# Fitting a minibinder to the C-terminal strands of a PPE repeat protein

The binder covers a pair of β-strands and their adjoining loops at the C-terminal end of the target, a PPE repeat-containing protein from Pseudomonadota. The sequence shown may be a single domain of it.

Target sequence: MAFHLNLRGYLAAVLLISSGLCQAADLQAEARYAGIVNGKVANIEQIGSWNQTRVEQSGASQQLTQRQDGNRNQAQISQSGANNQAYLQQTGNANDIVLSQAGSYNQASLQQNGLNNSANVQQSGAYNQAQVSQYGNGNQASVQQSGFGGTASVTQYGNNSTASIKQW

Starting minibinder, 77 residues: SRLRASVEVLSAEDDPDGHIVIRLRLRVEEAQPRGVPFDFRFPDGQRATVSVPPGRRSQPGELILNADNREIIVDVN

Here is the predicted structure of the unmutated complex.
């Protein structure tokens, strides 16, 4: 197995100005190529204005697929270790995601549809699966997993709801 | 069914922010080769899932929800 070490394991912000508003960051071209060689992949699509994504991938065989569709959505993703997989989708405005995967074979799927939804997912250990789905406005969700082979999910409908899961 | 499972509520306490903090333990009578999901449905329409991992019979956990979620429907798959 050949490893391609990427000393630039973090993304540079790309500021796109549209209609007098700041645009979100995207992956650098070098980070995409390094992911292909060493199995690290980050596919990021941004549609709309002022969406921001910051991605840090280290280790081997990390995979991220992300889409932001709307305005002022923010995402911060950190994947370390090996073979962690993340799927993130933000639709609407001012939604926020913080995802940290540390370890191996952790999977996360986060979907936000609406306004001002916030999700925080932290996975450490191995073979943990997390899913967060938020529909509506002002919802807050948190999933914290440590250990081996756990599954946790949160689905929120409505407004201003809070749900937090800790699984150890 | 043949899969016997239970949820033990260890504590359920209100916090100052208008939430309920539920500490619980999920149990299955016999460890399974796959994760055993416990699906929670709450009165406010939120849903959560927490599994007992493969090879284990017990899983502690904590749920924090809006305080009006004092009745829980649990389905074990």
């Amino acid at each position: 197995m050949a490893f391609h070490l990427n000393l630039r394991g973090y993304l540079a912000a790309v500021l796109l100005i549209s209609s007098g508003l700041c645009q979100a960051a995207d992956l650098q071209a070098e980070a995409r190529y390094a992911g292909i060689v060493n199995g690290k992949v980050a596919n990021i699509e941004q549609i709309g204005s002022w969406n921001q994504t910051r991605v840090e991938q280290s280790g081997a065989s990390q995979q991220l697929t992300q889409r932001q569709d709307g305005n002022r959505n923010q995402a911060q993703i950190s994947q370390s270790g090996a073979n962690n997989q993340a799927y993130l989708q933000q639709t609407g405005n001012a939604n926020d995601i913080v995802l940290s995967q540390a370890g191996s074979y952790n999977q996360a799927s986060l979907q936000q549809n609406g306004l001002n939804n916030s999700a925080n997912v932290q996975q450490s250990g191995a073979y943990n699966q997390a899913q967060v789905s938020q529909y509506g406005n002002g919802n807050q969700a948190s999933v914290q997993q440590s250990g081996f082979g756990g599954t946790a999910s949160v689905t929120q409908y409505g407004n201003n709801s809070t749900a937090s899961i800790k699984q150890w | 069914s043949r899969l016997r499972a239970s949820v033990e509520v260890l504590s359920a306490e209100d916090d100052p922010d208008g939430h309920i903090v539920i500490r619980l333990r999920l149990r299955v009578e016999e460890a399974q080769p796959r994760g055993v999901p416990f699906d929670f449905r709450f009165p406010d329409g939120q849903r959560a899932t927490v599994s007992v991992p493969p090879g284990r019979r017990s899983q502690p956990g904590e749920l924090i929800l809006n305080a009006d979620n004092r009745e829980i429907i649990v389905d074990v798959n």

Every structure here is computed, and each effect reflects how a prediction model rates the interface rather than a measurement.

At the start, binder strand 4 pairs its backbone with target T151, S153 and T155, while binder strand 5 pairs with target S164 and K166. Each round makes one or more substitutions in the incumbent, the best design so far, and is judged against it.

## Round 1

Q: Binder P53 sits in the loop after strand 4. What does P53H do?

A: P53H is predicted to impair binding severely. The proline rests against target G149, whereas the histidine variant cannot be placed reliably on the target. Proline restricts the backbone and can fit closely against a glycine, so a larger, more flexible residue may spoil both the loop's shape and its fit. The starting design remains the incumbent.

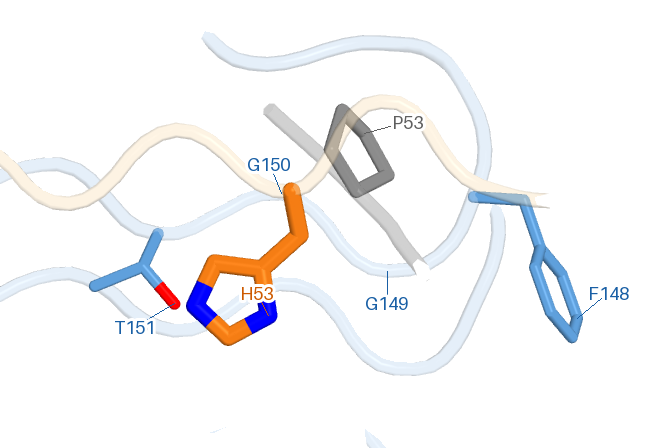
Binder P53H laid onto the earlier pose, with the old side chain gray, the new one orange, and target F148, G149, G150 and T151 blue. In every panel, a dashed line is a polar contact in that particular model; the text goes by what most predictions agree on, which may be fewer bonds.

## Round 2

Q: How does I20L+G61V+I64V, spanning binder strands 2 and 5, fare?

A: Predicted affinity rises with I20L+G61V+I64V. Binder position 20 has no lasting target contact before or after. G61 grazes target K166 and W168, and V61 also brushes target I165. V64 keeps the isoleucine's backbone pairing and packing with target S164, and the pose shifts.

Valine suits a β-strand better than glycine and may steady strand 5, but no substitution can be credited separately. All three are carried forward in the new incumbent.

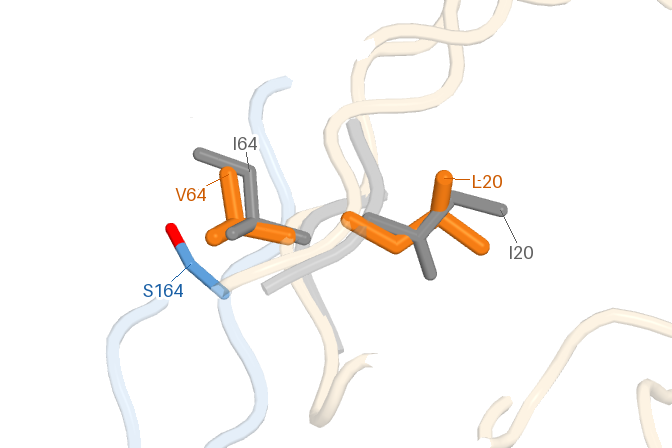
Binder substitutions I64V and I20L, with target S164.

## Round 3

Q: What follows from E62L+V64A+N66A, all in binder strand 5?

A: E62L+V64A+N66A is predicted to bind worse. L62 still pairs with the backbone of target K166 and lies against K166 and W168, but it cannot form the glutamate's salt bridge to K166. A64 keeps its backbone pairing with target S164 but loses the packing. A66 only grazes target T162, where the asparagine bonded to the backbone and also leaned on target S161.

The pose shifts, bringing binder A12 against target Y10 and binder I22 against target L7, while binder Q59 bonds to the backbone of target W168. These gains apparently do not offset the losses along strand 5, and the incumbent stays.

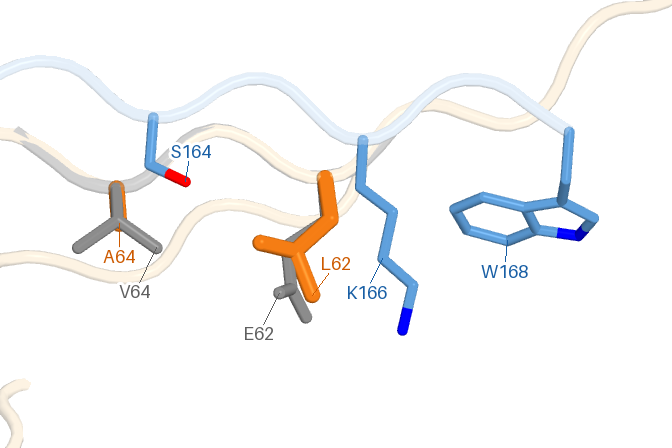
Binder E62L and V64A with target S164, K166 and W168, the old binder laid onto the new pose.

## Round 4

Q: What is the effect of I22V in binder strand 2?

A: I22V leaves predicted affinity about the same. Neither side chain holds a steady contact with the target, and valine keeps isoleucine's branched, hydrophobic character, which probably explains the tolerance. The substitution is not kept.

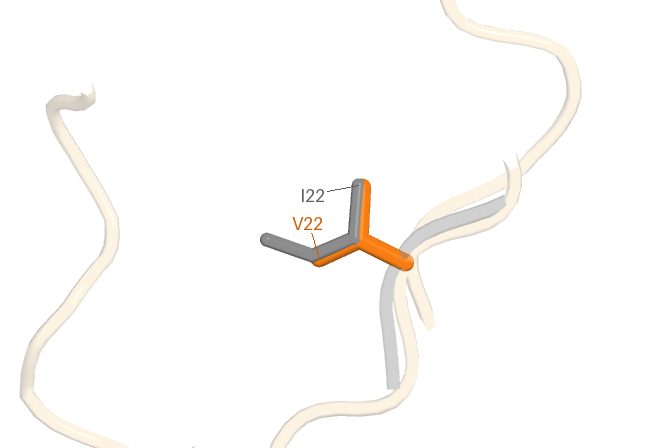
Binder I22V, with no target residue near enough to be drawn.

## Round 5

Q: R4E reverses a charge in a loop near the binder's N-terminus. How does the prediction respond?

A: R4E is predicted to improve binding. Neither arginine nor glutamate engages the target consistently here. Elsewhere, a hydrogen bond from the backbone of binder T49 to target S153 disappears, although their strand pairing remains. The contacts do not explain the gain, which might come from a change in the binder's own electrostatics. R4E joins the incumbent.

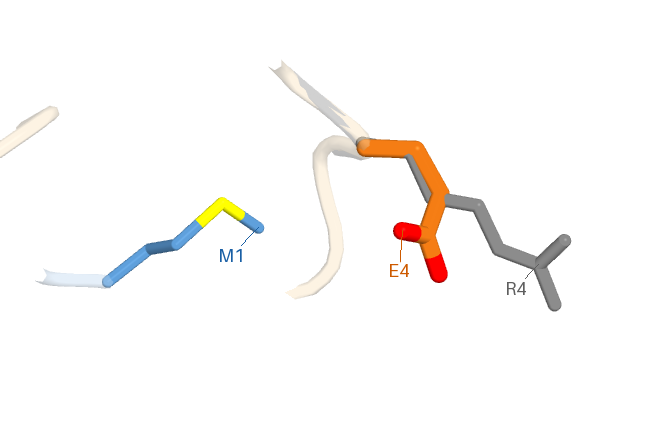
Binder R4E with target M1, the old binder laid onto the new pose.

## Round 6

Q: What happens with Q59H in binder strand 5?

A: Predicted affinity falls sharply with Q59H. The glutamine lies against target Q167. Histidine keeps that contact, adds a hydrogen bond to Q167 and reaches target W168, but the salt bridge between binder E62 and target K166 is lost. The rigid ring may disturb this end of the interface at a cost greater than its new contacts repay. The incumbent keeps Q59.

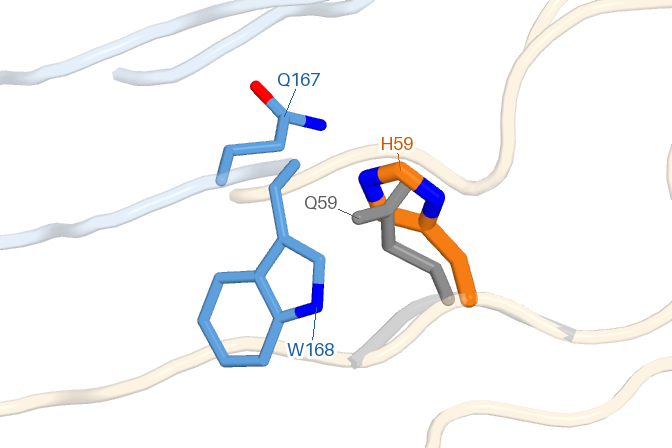
Binder Q59H with target Q167 and W168.

## Round 7

Q: D15N+L20F+P60S alters binder strands 1, 2 and 5. What is the outcome?

A: D15N+L20F+P60S is strongly disfavored by the calculation. Binder positions 15 and 20 make no persistent target contact in either design. S60 stays against target W168 and gains a backbone hydrogen bond with it, plausibly through the amide hydrogen that proline lacks. Meanwhile, binder E62 loses its packing against target K166.

Losing proline's rigidity or forcing a bulky phenylalanine into the fold could contribute, but the effects cannot be separated. None of the three is retained.

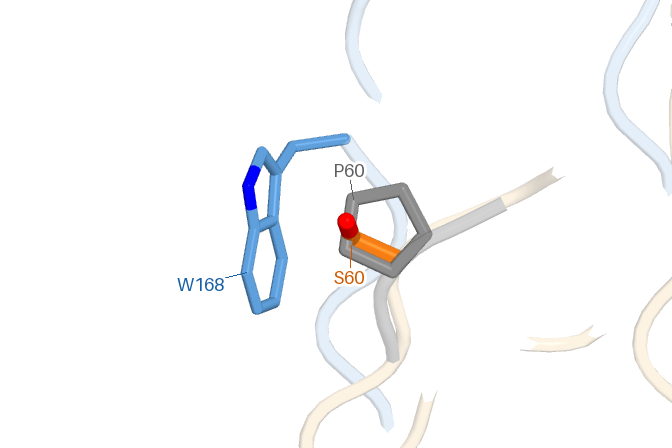
Binder P60S with target W168.

## Round 8

Q: How does the design respond to S11N+A12P+L65R, in binder strands 1 and 5?

A: S11N+A12P+L65R is predicted to bind far worse. In the incumbent, L65 sits against target A163, while S11 and A12 have no regular target partner. The variant yields no trustworthy placement, so its contacts are unknown. Arginine may be a poor match for the small, nonpolar target alanine, and proline may break binder strand 1. The incumbent stands.

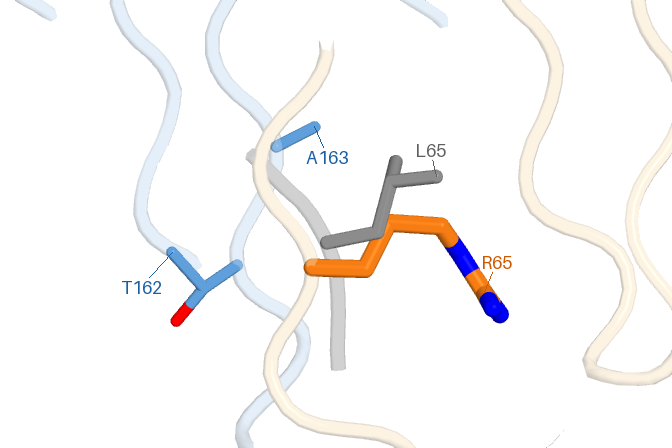
Binder L65R with target T162 and A163.

## Round 9

Q: What does V7L, in binder strand 1, do?

A: Predicted binding is essentially unchanged by V7L. Neither residue settles against the target, so this exchange of one hydrophobic side chain for another appears to matter little to the interface. The incumbent keeps V7.

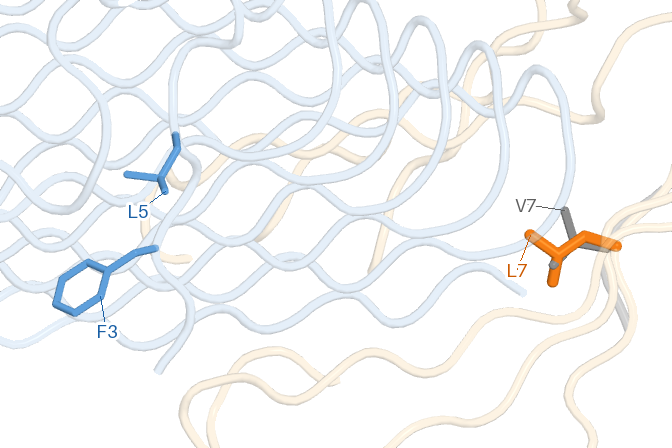
Binder V7L with target F3 and L5.

## Round 10

Q: V64R puts a long, charged side chain on binder strand 5. What results?

A: V64R is predicted to bind about as well as the incumbent. Arginine preserves the backbone pairing with target S164 but gives up valine's packing against it. This suggests that side-chain packing here is dispensable, and that its loss alone may not explain round 3. V64 stays.

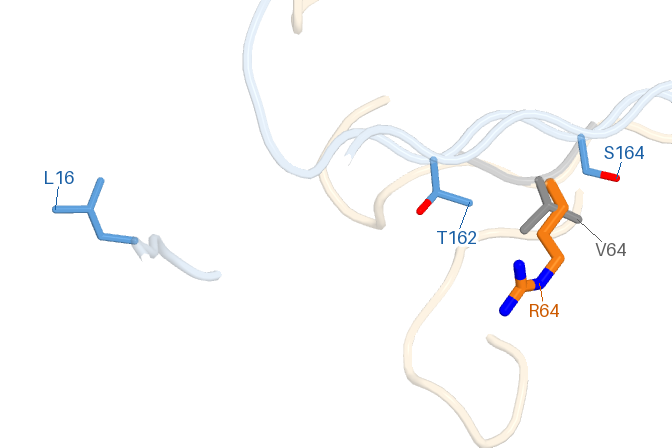
Binder V64R with target L16, T162 and S164.

## Round 11

Q: How does D14Q+Q59H+V64I, in binder strands 1 and 5, compare with the incumbent?

A: Predicted affinity is much lower for D14Q+Q59H+V64I. Binder position 14 has no stable target contact either way. H59 again adds a hydrogen bond to target Q167 and contact with W168, and I64 meets target S164 as valine does. The pose shifts, and binder T49 loses its side-chain hydrogen bond to target S153.

Q59H is the likeliest cause, since it is strongly disfavored alone in round 6, though the others may contribute. The variant is set aside.

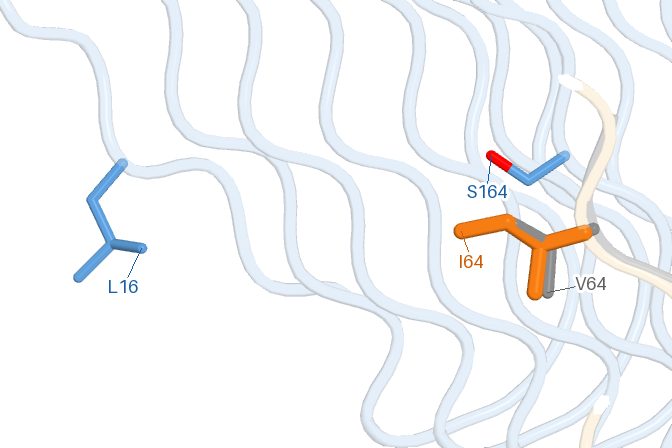
Binder V64I with target L16 and S164.

## Round 12

Q: What comes of Q46K+E62N+V76L, across binder strands 4, 5 and 6?

A: Q46K+E62N+V76L is predicted to impair binding greatly. In the incumbent, binder Q46 nestles against target Q156 and S161 and hydrogen-bonds to Q156 and the T162 backbone, while binder E62 forms its salt bridge with target K166.

The variant docks differently. Binder K46 touches the target's own Q46 and bonds to the backbone of target G48. Binder N62 pairs with target A42 and I44, touches V41 and bonds to N43. Binder position 76 has no steady partner in either pose. Changing polar contacts at both ends of the original site may have destabilized that arrangement. The incumbent is unchanged.

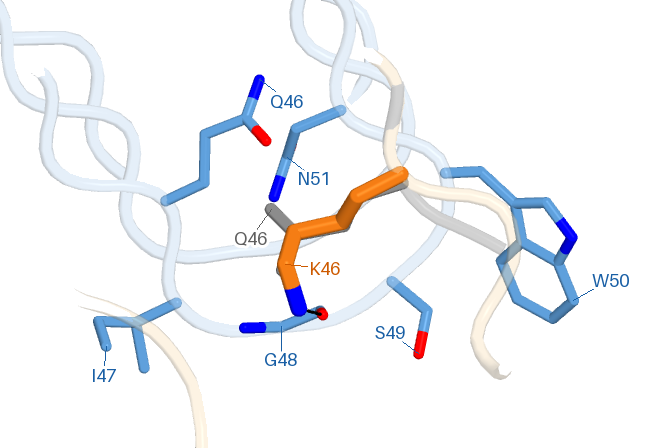
Binder Q46K with target Q46, I47, G48, S49, W50 and N51, the old binder laid onto the new pose.

## Round 13

Q: A48E lies in the middle of binder strand 4. What is its effect?

A: A48E makes predicted affinity fall steeply. Alanine only skims target S153, V154 and I165, whereas glutamate presses against V154 and I165. Binder Q46 loses its hydrogen bond to target Q156 and its contact with S161, and binder L65 loses its packing with target A163. A larger, charged group among hydrophobic side chains probably pays to shed water and also displaces its neighbors. A48 is retained.

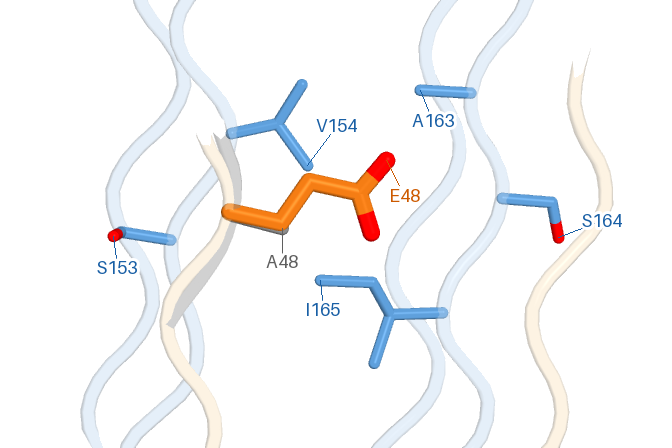
Binder A48E with target S153, V154, A163, S164 and I165.

## Round 14

Q: How does V76A, in binder strand 6, fare?

A: The calculation is largely indifferent to V76A. Valine has no sustained target contact, while alanine forms a backbone hydrogen bond with target M1, and binder P53 gains contact with target G150. Chain ends are often mobile, which may make the M1 bond worth little. V76A is not carried forward.

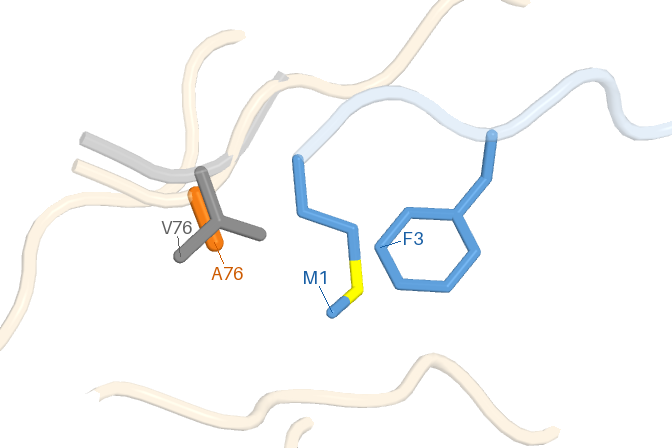
Binder V76A with target M1 and F3.

## Round 15

Q: E13D+R56K+N66P changes binder strand 1, a loop and strand 5. What happens?

A: E13D+R56K+N66P is predicted to bind much worse. Binder position 13 has no lasting target contact in either form, and K56 loses the arginine's faint touch on target W168. In the incumbent, N66 bonds to the backbones of target N160 and T162 and lies against S161 and T162. P66 keeps only the packing with T162.

Proline cannot donate hydrogen bonds and fits strands poorly, making it a plausible cause, although it is not tested alone. The incumbent stays.

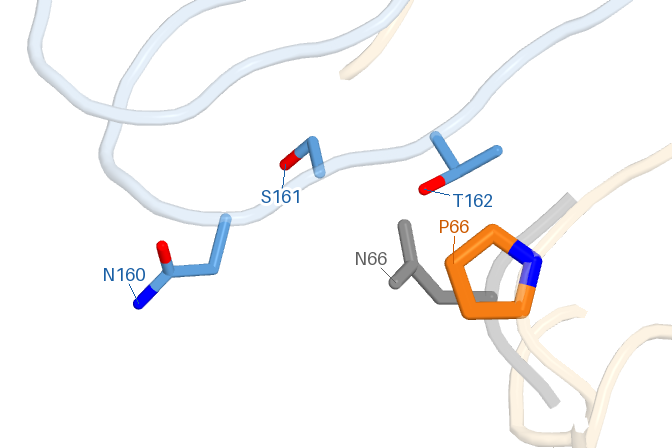
Binder N66P with target N160, S161 and T162.

## The resulting design and what the target wants

The best design is I20L+G61V+I64V+R4E, from rounds 2 and 5. It is predicted to bind far better than the start, and its interface is modelled with confidence.

Final sequence: SRLEASVEVLSAEDDPDGHLVIRLRLRVEEAQPRGVPFDFRFPDGQRATVSVPPGRRSQPVELVLNADNREIIVDVN

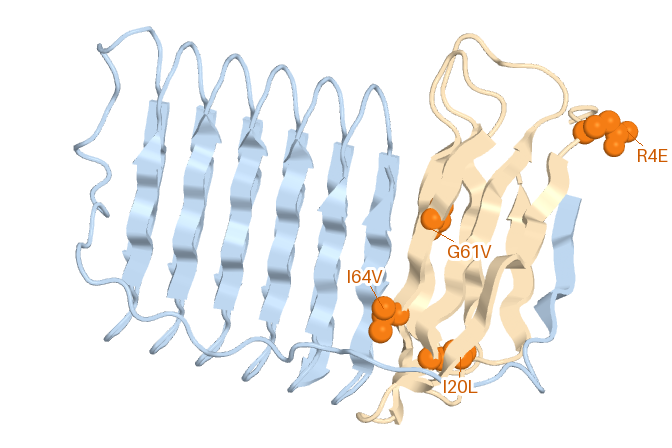
The whole final complex, with the target pale blue, the binder pale orange and side chains that differ from the start as orange spheres.

The predictions favor a binder that pairs with both target strands, through binder R47, T49 and S51 on one and E62 and V64 on the other. Nonpolar binder side chains meet nonpolar target ones: V50 and L63 cover target I165, and L65 covers target A163. Nearby, at binder position 48, small alanine is strongly preferred to glutamate.

Around this center, the favored design keeps polar residues: binder H19, Q46 and N66 bond to target T162 and its surroundings, and acidic E62 faces target K166. Binder P53 and P54 meet target G149, Q59 meets target Q167, and P60 meets target W168. Single substitutions support proline at 53 and glutamine at 59 over histidine. Evidence for binder positions 46, 60, 62, 65 and 66 comes only from combined changes, and H19, V50, P54 and L63 are untested.

Binder position 64 tolerates arginine, and positions 7, 22 and 76 accept modest hydrophobic exchanges. Overall, the predictions favor keeping the main contacts while adjusting residues around them, as with glutamate at position 4. They argue against charge in the nonpolar center, new prolines within strands, and extra contacts gained at the expense of existing polar ones.